The target was a bacterial protein of the DUF6265 family. Its binding site spanned several strands and their neighboring loops, mixing aromatic and aliphatic side chains with charged ones, mostly acidic.

Target sequence: MQGSWHGEAFGGQIQEVWTPPLGDSMMCAFKLVVNNKVQFYELCQIREENGTLVLRLKHFNGDLKSWETKDETVDFPLVKLEENKVYFDGFTIEKAADDKLNMYVVISEAGKKEEMTFNYTRTID

The binder was an antibody Fv, which started as: VH: QITLKESGPTLVKPTQTLTLTCTVSGFPVILFSIHWIRQPPGKALEWLGVIWVLGSTDYNAAFMSRLTITKDNSKNQVVLTMNNMDPVDTATYYCARRNLKRSGFAYWGQGTLVTVSS VL: DIQMTQSPSSLSASVGDRVTITCKASQDIEYKFAWYQQKPGKAPKLLIYDATNLQTGVPDRFSGSGYGTDFTFTISSLQPEDIATYFCQQGYVTPVTFGQGTKLEIK

Folding the sequences together gives this model.
């Protein structure tokens, strides 16, 4: 999943970039743009911890003011690995093809579960 | 700084439709559910309904025939519409948001008192 | 719908006293539970989230405990500024429901 990716979600455009693995981690930057205005960024990592993987992220406004406090993160522990899918608890990454990447994020609140889907195509430029 | 602010009319006549707008700042509404809650003078809080992240809604059964909640992610606004207002609907109306993955409403608007009378 | 039954309905105590308020849910809500403070003319203020966790900026004299159906809120040493109505809330399922409140006064 290394590389640059683009797609559409929430009535806007999404971009995501993954770095190669280094130091037992991969990092990612994400943004959503609606009507030519950045709605938010994410800074993400997939990191090896205690013999397993964790996907960890923070959210930022378009001016980089953070949603989470200094020491707070949003964490998704690894649940299961498959050949083309990595299942974190509430966050699934699927390699559908060499140039297609899908992400599924689950939000649960008060008995309501919603799955957000991010469908990416590899950006070649 | 995260803020929510309710705006709209403060006086409504019986049978009229109430429209309140919750304008949010310091976060994009696109990743958060926004709830509407009211409090009649001297009484307990009453949950009215919610618009979920992806735009679906749930309403309190006592009000669902009269309620519509919509949102505009680009304007950071959530709108409550309540038809056929009655004097018993006089209350302070709040919009509220929780923190991700936590229970409880961490952020409330200041509230707007809506009076329903002739 | 899940009913939240709060006790007592009113309470009078002296500065420095330990204050305890209870809330009972009509069914198991796990830890999806919160406590609030509300002063007249003001929006509610979240004190405790997920039954036991202190919200950022809330003094540590406030605490919460419980899981399932029985929940307890404690002020370890009452201060004059703690005069308010306190209420509980379940967030386990919609409709979200609130306790009727406990009016706390200083005697």
């Amino acid at each position: 999943m290394q590389g640059s990716w683009h797609g559409e979600a929430f009535g806007g455009q999404i971009q995501e970039v993954w770095t190669p693995p280094l130091g037992d981690s991969m990092m990612c930057a994400f943004k959503l743009v609606v009507n030519n205005k950045v709605q938010f960024y994410e800074l993400c990592q997939i990191r090896e911890e205690n013999g397993t993987l964790v996907l960890r992220l923070k959210h930022f406004n378009g001016d980089l003011k953070s949603w989470e406090t200094k020491d707070e993160t949003v964490d998704f522990p690894l649940v299961k690995l498959e050949e083309n899918k990595v299942y974190f608890d509430g966050f699934t990454i699927e390699k559908a093809a060499d140039d297609k990447l899908n992400m599924y994020v689950v939000i649960s609140e008060a008995g309501k579960k919603e799955e957000m889907t991010f469908n990416y195509t590899r950006t070649i430029d | 700084q995260i803020t929510l602010k309710e705006s709209g009319p403060t006086l409504v006549k019986p049978t009229q439709t109430l429209t309140l707008t919750c304008t949010v700042s310091g976060f994009p509404v696109i990743l958060f559910s926004i709830h509407w809650i009211r409090q009649p003078p001297g009484k307990a809080l009453e949950w009215l309904g919610v618009i979920w992240v992806l735009g679906s809604t749930d309403y309190n059964a006592a009000f669902m025939s009269r309620l519509t909640i919509t949102k505009d992610n680009s304007k950071n606004q959530v709108v409550l519409t309540m038809n056929n207002m009655d004097p018993v609907d006089t209350a302070t109306y709040y919009c509220a948001r929780r923190n991700l993955k936590r229970s409880g409403f961490a952020y409330w608007g200041q509230g707007t008192l809506v009076t329903v009378s002739s | 719908d899940i009913q939240m039954t709060q006790s007592p309905s009113s309470l009078s105590a002296s500065v420095g006293d330990r204050v305890t308020i209870t809330c009972k849910a009509s069914q198991d809500i796990e830890y999806k539970f919160a406590w609030y403070q509300q002063k007249p003319g003001k929006a509610p203020k979240l004190l405790i989230y997920d039954a036991t966790n202190l919200q950022t900026g809330v003094p540590d004299r406030f605490s919460g405990s419980g899981y399932g159906t029985d929940f307890t809120f404690t002020i370890s040493s009452l201060q004059p500024e703690d005069i308010a109505t306190y209420f509980c809330q379940q967030g386990y399922v919609t409709p979200v429901t609130f306790g009727q409140g406990t009016k706390l006064e200083i005697k």

Positions are numbered sequentially along each chain, not by an antibody scheme. All structures and binding effects described here were predicted by computer rather than measured in a laboratory.

At the outset, heavy CDR-H1 lay against target F10, F40 and W67, while all three heavy CDRs met at target E109. Each design added one mutation to the parent sequence, meaning the best one so far.

The first design changed heavy R to E at position 98, in CDR-H3. The arginine had formed a salt bridge with target E109 and a hydrogen bond to the backbone of target S108. Predicted binding improved, and the mutation was kept. The glutamate rested against target E109 despite their like charges, and heavy S33 lost its hydrogen bond to that residue. Heavy K101 gained one to the backbone of target D89, so the loop may have settled better, but the local contacts did not explain the gain.

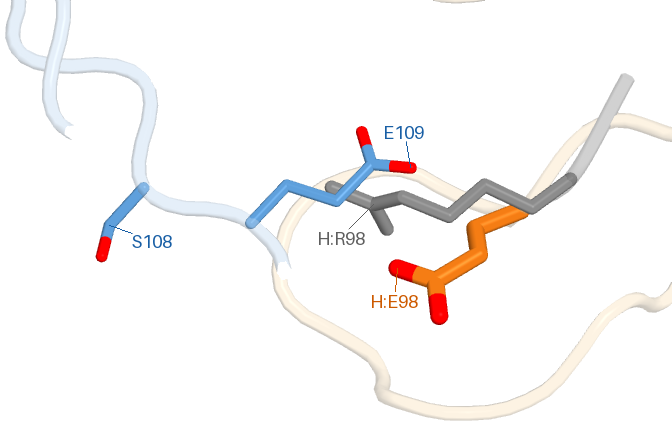
Heavy R to E at position 98, with the old side chain in gray, the new in orange, and target S108 and E109 in blue. In every panel, a dashed line is a polar contact in that particular model; the text counts only contacts that most of the models share.

In CDR-H2, heavy W to Y at position 52 replaced a ring that lay against target E109 and K112. Predicted binding was reduced. Tyrosine kept those contacts, touched target E114 and bonded to the backbone of target A110, but heavy H35 and light T94 lost their hydrogen bonds to the target. The larger tryptophan may have held this region in better register.

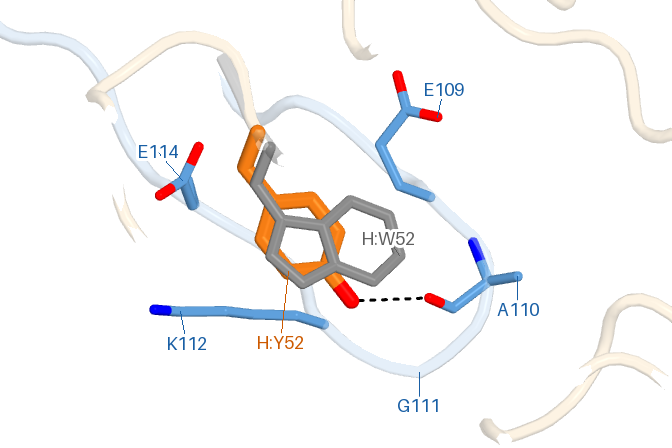
Heavy W to Y at position 52, with target E109, A110, K112 and E114.

Next came heavy L to M at position 100, where the CDR-H3 leucine had touched target V74. Predicted binding was essentially unchanged, so leucine stayed. Methionine leaned on target H59 instead, apparently an even trade.

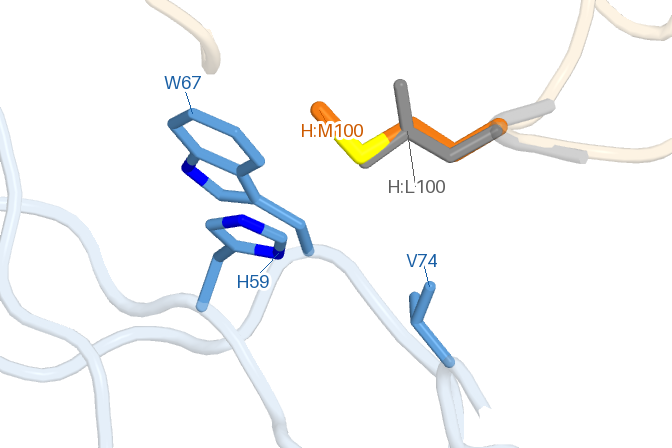
Heavy L to M at position 100, with target H59, W67 and V74.

Heavy Y to N at position 107 altered a CDR-H3 residue that only grazed target W67. Predicted binding was sharply reduced. Asparagine made no lasting target contact, though light G91 gained a backbone hydrogen bond to target A110. The contacts did not account for so large a loss; perhaps the ring supported the antibody's own loops.

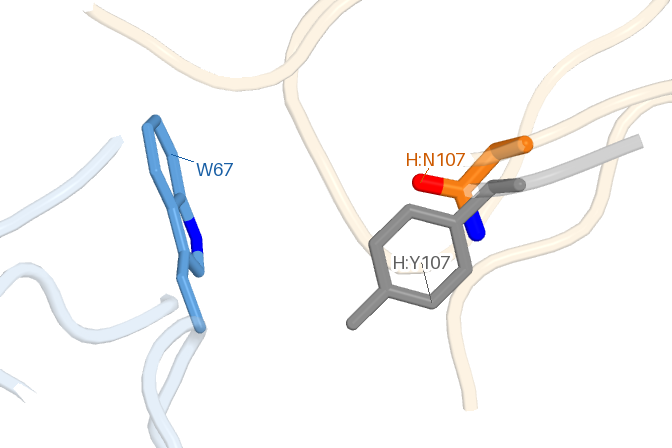
Heavy Y to N at position 107, with target W67.

In CDR-L3, light Y to F at position 92 removed the hydroxyl from a residue bonded backbone to backbone with target G111. This left predicted binding about the same, and the parent sequence stood. The bond persisted, as expected for one that needed no side chain.

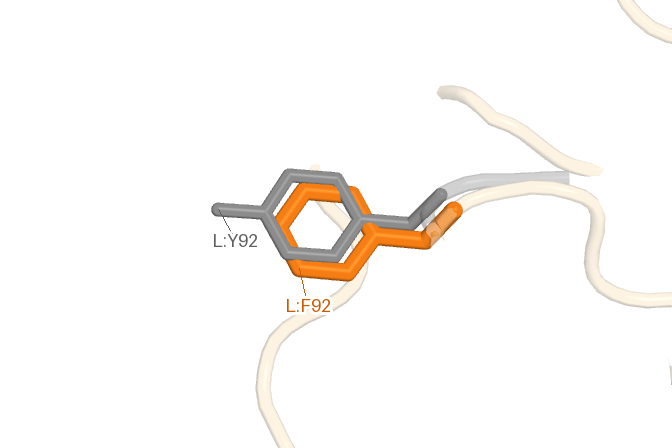
Light Y to F at position 92, with no target residue near enough to draw.

Heavy E to D at position 98 shortened the acid lying against target E109. The result was reduced predicted binding. Aspartate remained beside that like charge, while heavy K101 lost its contacts with target V74, F76 and D89. Negative charge alone therefore seemed not to be glutamate's advantage; its length may have helped position the loop.

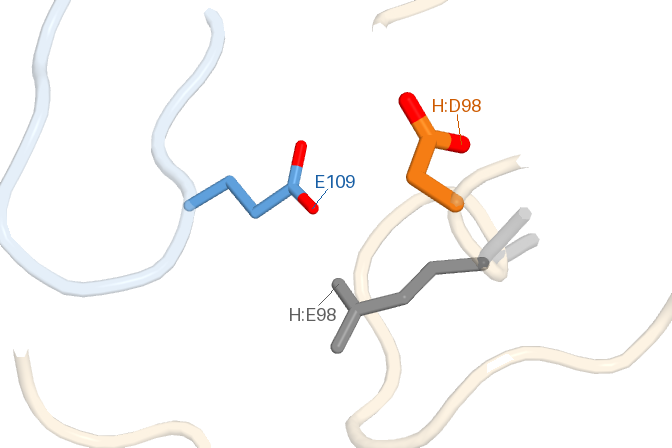
Heavy E to D at position 98, beside target E109.

Another design put a charge where leucine met target V74, with heavy L to R at position 100. Predicted binding was reduced. Arginine merely brushed target I107, and hydrogen bonds from heavy K101 to target D89 and from light T56 to target E72 disappeared. A charged group probably suited this spot less than leucine or methionine did.

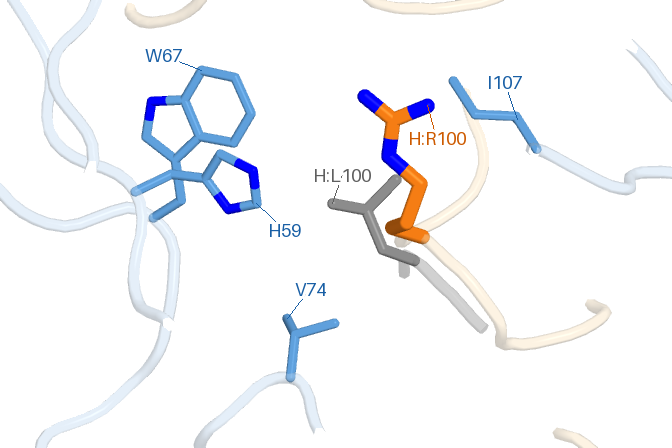
Heavy L to R at position 100, with target H59, W67, V74 and I107.

Heavy L to P at position 100 swapped the same partner of target V74 for a rigid ring. This mutation reduced predicted binding. Proline found no stable contact, and the same two hydrogen bonds were lost. Although nonpolar, it likely lacked the reach or constrained the loop.

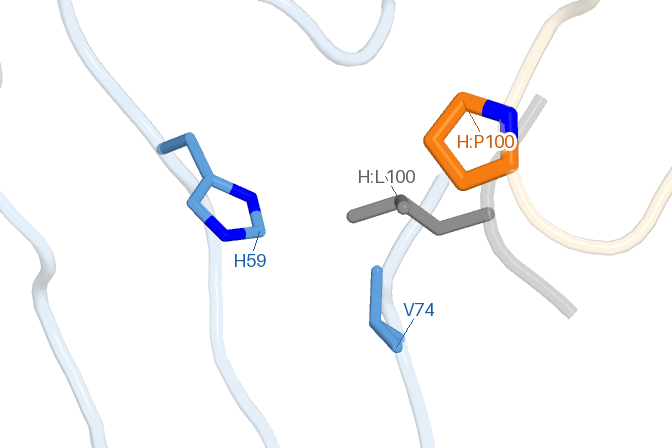
Heavy L to P at position 100, with target H59 and V74.

In CDR-H1, heavy H to N at position 35 replaced a hydrogen-bond partner of target E109. Predicted binding fell. Asparagine scarcely reached that glutamate, probably because it was too short. Heavy S33 bonded to it instead, but heavy P28 and L31 came away from target W67, suggesting that the loop had shifted.

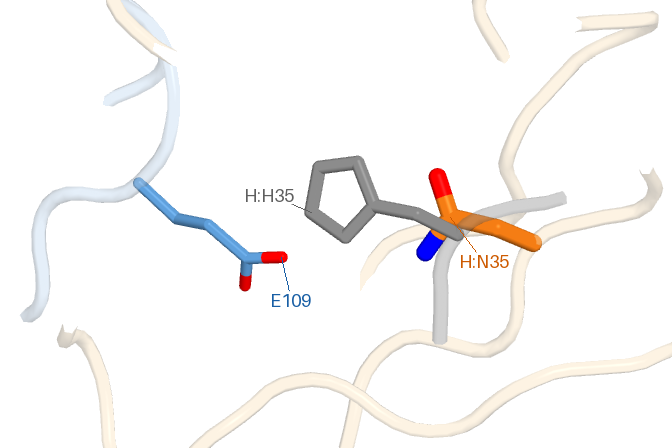
Heavy H to N at position 35, with target E109.

Heavy I to L at position 30 moved the branch point of a CDR-H1 side chain that touched target F10. Predicted binding was improved, and the mutation joined heavy E98 in the parent sequence. Leucine kept that contact and also reached target L32 and Q39, so its shape seemed to fit this largely nonpolar patch more fully.

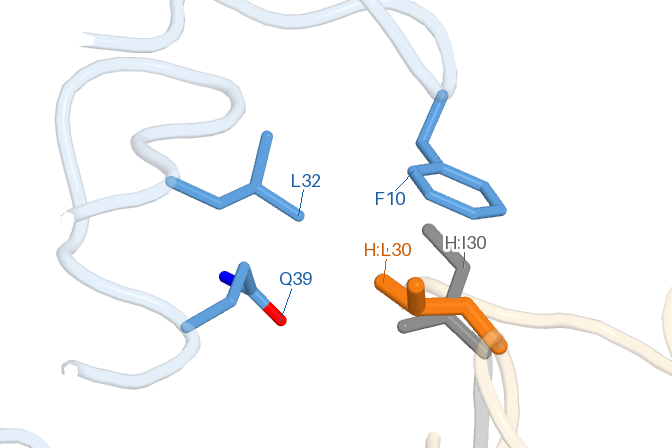
Heavy I to L at position 30, with target F10, L32 and Q39.

Light G to M at position 91 added a side chain where CDR-L3 just skimmed target A110. A large reduction in predicted binding followed. Methionine pressed against target E109, while heavy I2 and F27 lost contact with target W67, and heavy K101 with target F76. The added bulk may have tilted the antibody.

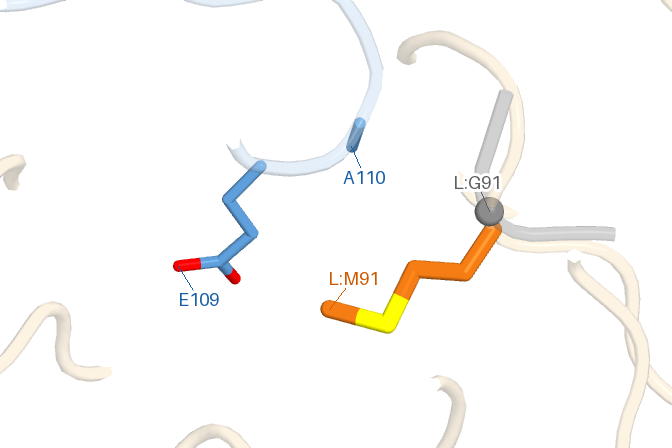
Light G to M at position 91, with target E109 and A110.

Light G to W at position 91 gave that same glycine, at the edge of target A110, an aromatic replacement. Predicted binding was greatly reduced. Tryptophan touched target E109 and A110, but heavy I2 and F27 again left target W67, and heavy L31 left target M116. Both substitutions suggested there was little spare room here.

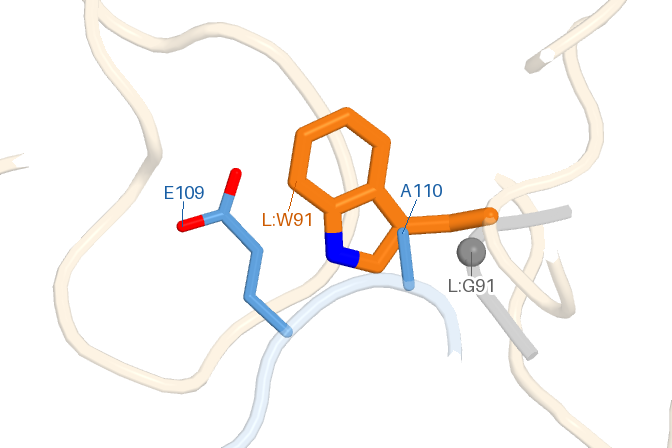
Light G to W at position 91, with target E109 and A110.

Heavy L to M at position 30 exchanged the leucine spanning target F10, L32 and Q39 for an unbranched chain. Predicted binding held roughly level, and leucine was retained. Methionine kept target F10 and Q39 but missed target L32, hinting that this last contact was dispensable.

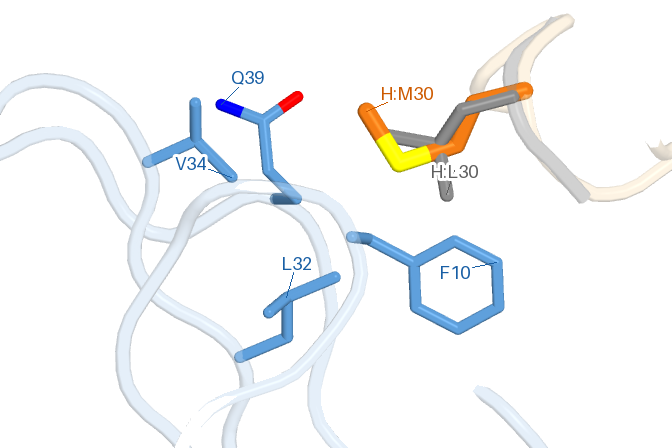
Heavy L to M at position 30, with target F10, L32, V34 and Q39.

With heavy F to L at position 27, CDR-H1 gave up an aromatic ring that rested on target W67. The design showed reduced predicted binding. Leucine still touched the tryptophan, though heavy L31 lost target M116. The broader phenylalanine may have been a better partner or a firmer brace for the loop.

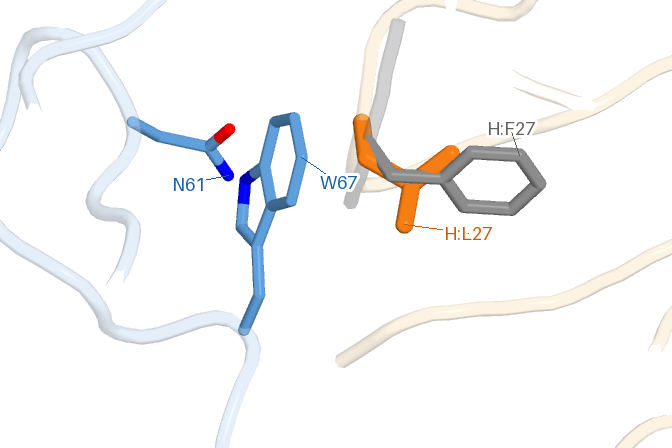
Heavy F to L at position 27, with target N61 and W67.

Heavy L to D at position 100 placed a short acid where leucine contacted target V74. Predicted binding dropped steeply. Aspartate held no consistent contact, heavy I2 and F27 lost target W67, and heavy G26 lost its backbone bond to target N61. A negative charge was probably costly at a nonpolar spot on an otherwise acidic surface.

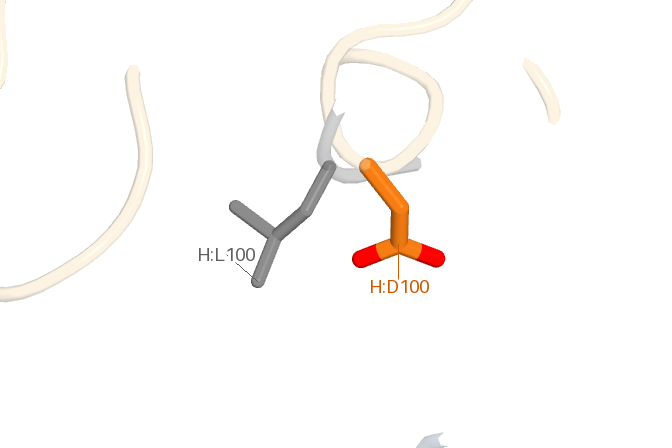
Heavy L to D at position 100, with the old binder overlaid on the new pose and no target residue near enough to draw.

Heavy L to R at position 31 brought a charge to the CDR-H1 residue nestled against target F40, W67 and M116. Predicted binding improved, and arginine was carried forward. It kept target W67 and M116 and traded target F40 for I107, with no salt bridge. Its long stem could supply nonpolar contact, and its flat, positive tip may have suited the tryptophan ring.

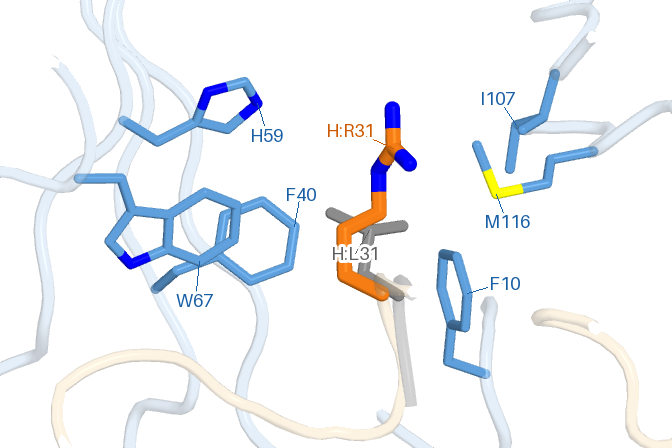
Heavy L to R at position 31, with target F40, W67, I107 and M116.

The best design overall combined three heavy-chain mutations: R to E at position 98, I to L at position 30 and L to R at position 31. Its predicted binding was greatly improved over the start, and its interface was modelled with confidence.

Final sequence: VH: QITLKESGPTLVKPTQTLTLTCTVSGFPVLRFSIHWIRQPPGKALEWLGVIWVLGSTDYNAAFMSRLTITKDNSKNQVVLTMNNMDPVDTATYYCARENLKRSGFAYWGQGTLVTVSS VL: DIQMTQSPSSLSASVGDRVTITCKASQDIEYKFAWYQQKPGKAPKLLIYDATNLQTGVPDRFSGSGYGTDFTFTISSLQPEDIATYFCQQGYVTPVTFGQGTKLEIK

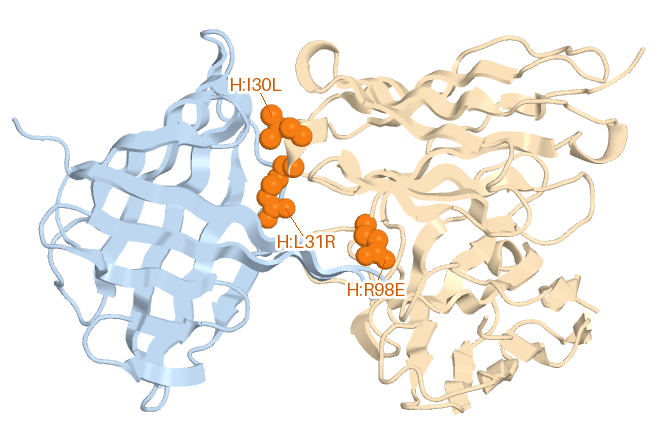
The final complex, with the target in pale blue, the binder in pale orange and the mutated side chains as orange spheres.

Taken together, the predictions favored a binder that surrounded target W67 with heavy I2, F27, P28, R31 and F32. In the heavy chain, they preferred an aromatic ring at 27, arginine at 31, and leucine or methionine at 30 and 100. Around target E109 they favored heavy H35, W52 and, against simple charge pairing, E98. Heavy K101 and R102 reached target D89 and E72 respectively, while backbone bonds from CDR-H2 and CDR-L3 held target E114, A110 and G111.

The predictions disfavored bulk at light 91, charge or proline at heavy 100, and the smaller replacements tried at heavy 27, 35, 52 and 107, as well as aspartate at heavy 98. Positions that hardly met the target were among the most sensitive, and a new local contact often came at the expense of others across the interface.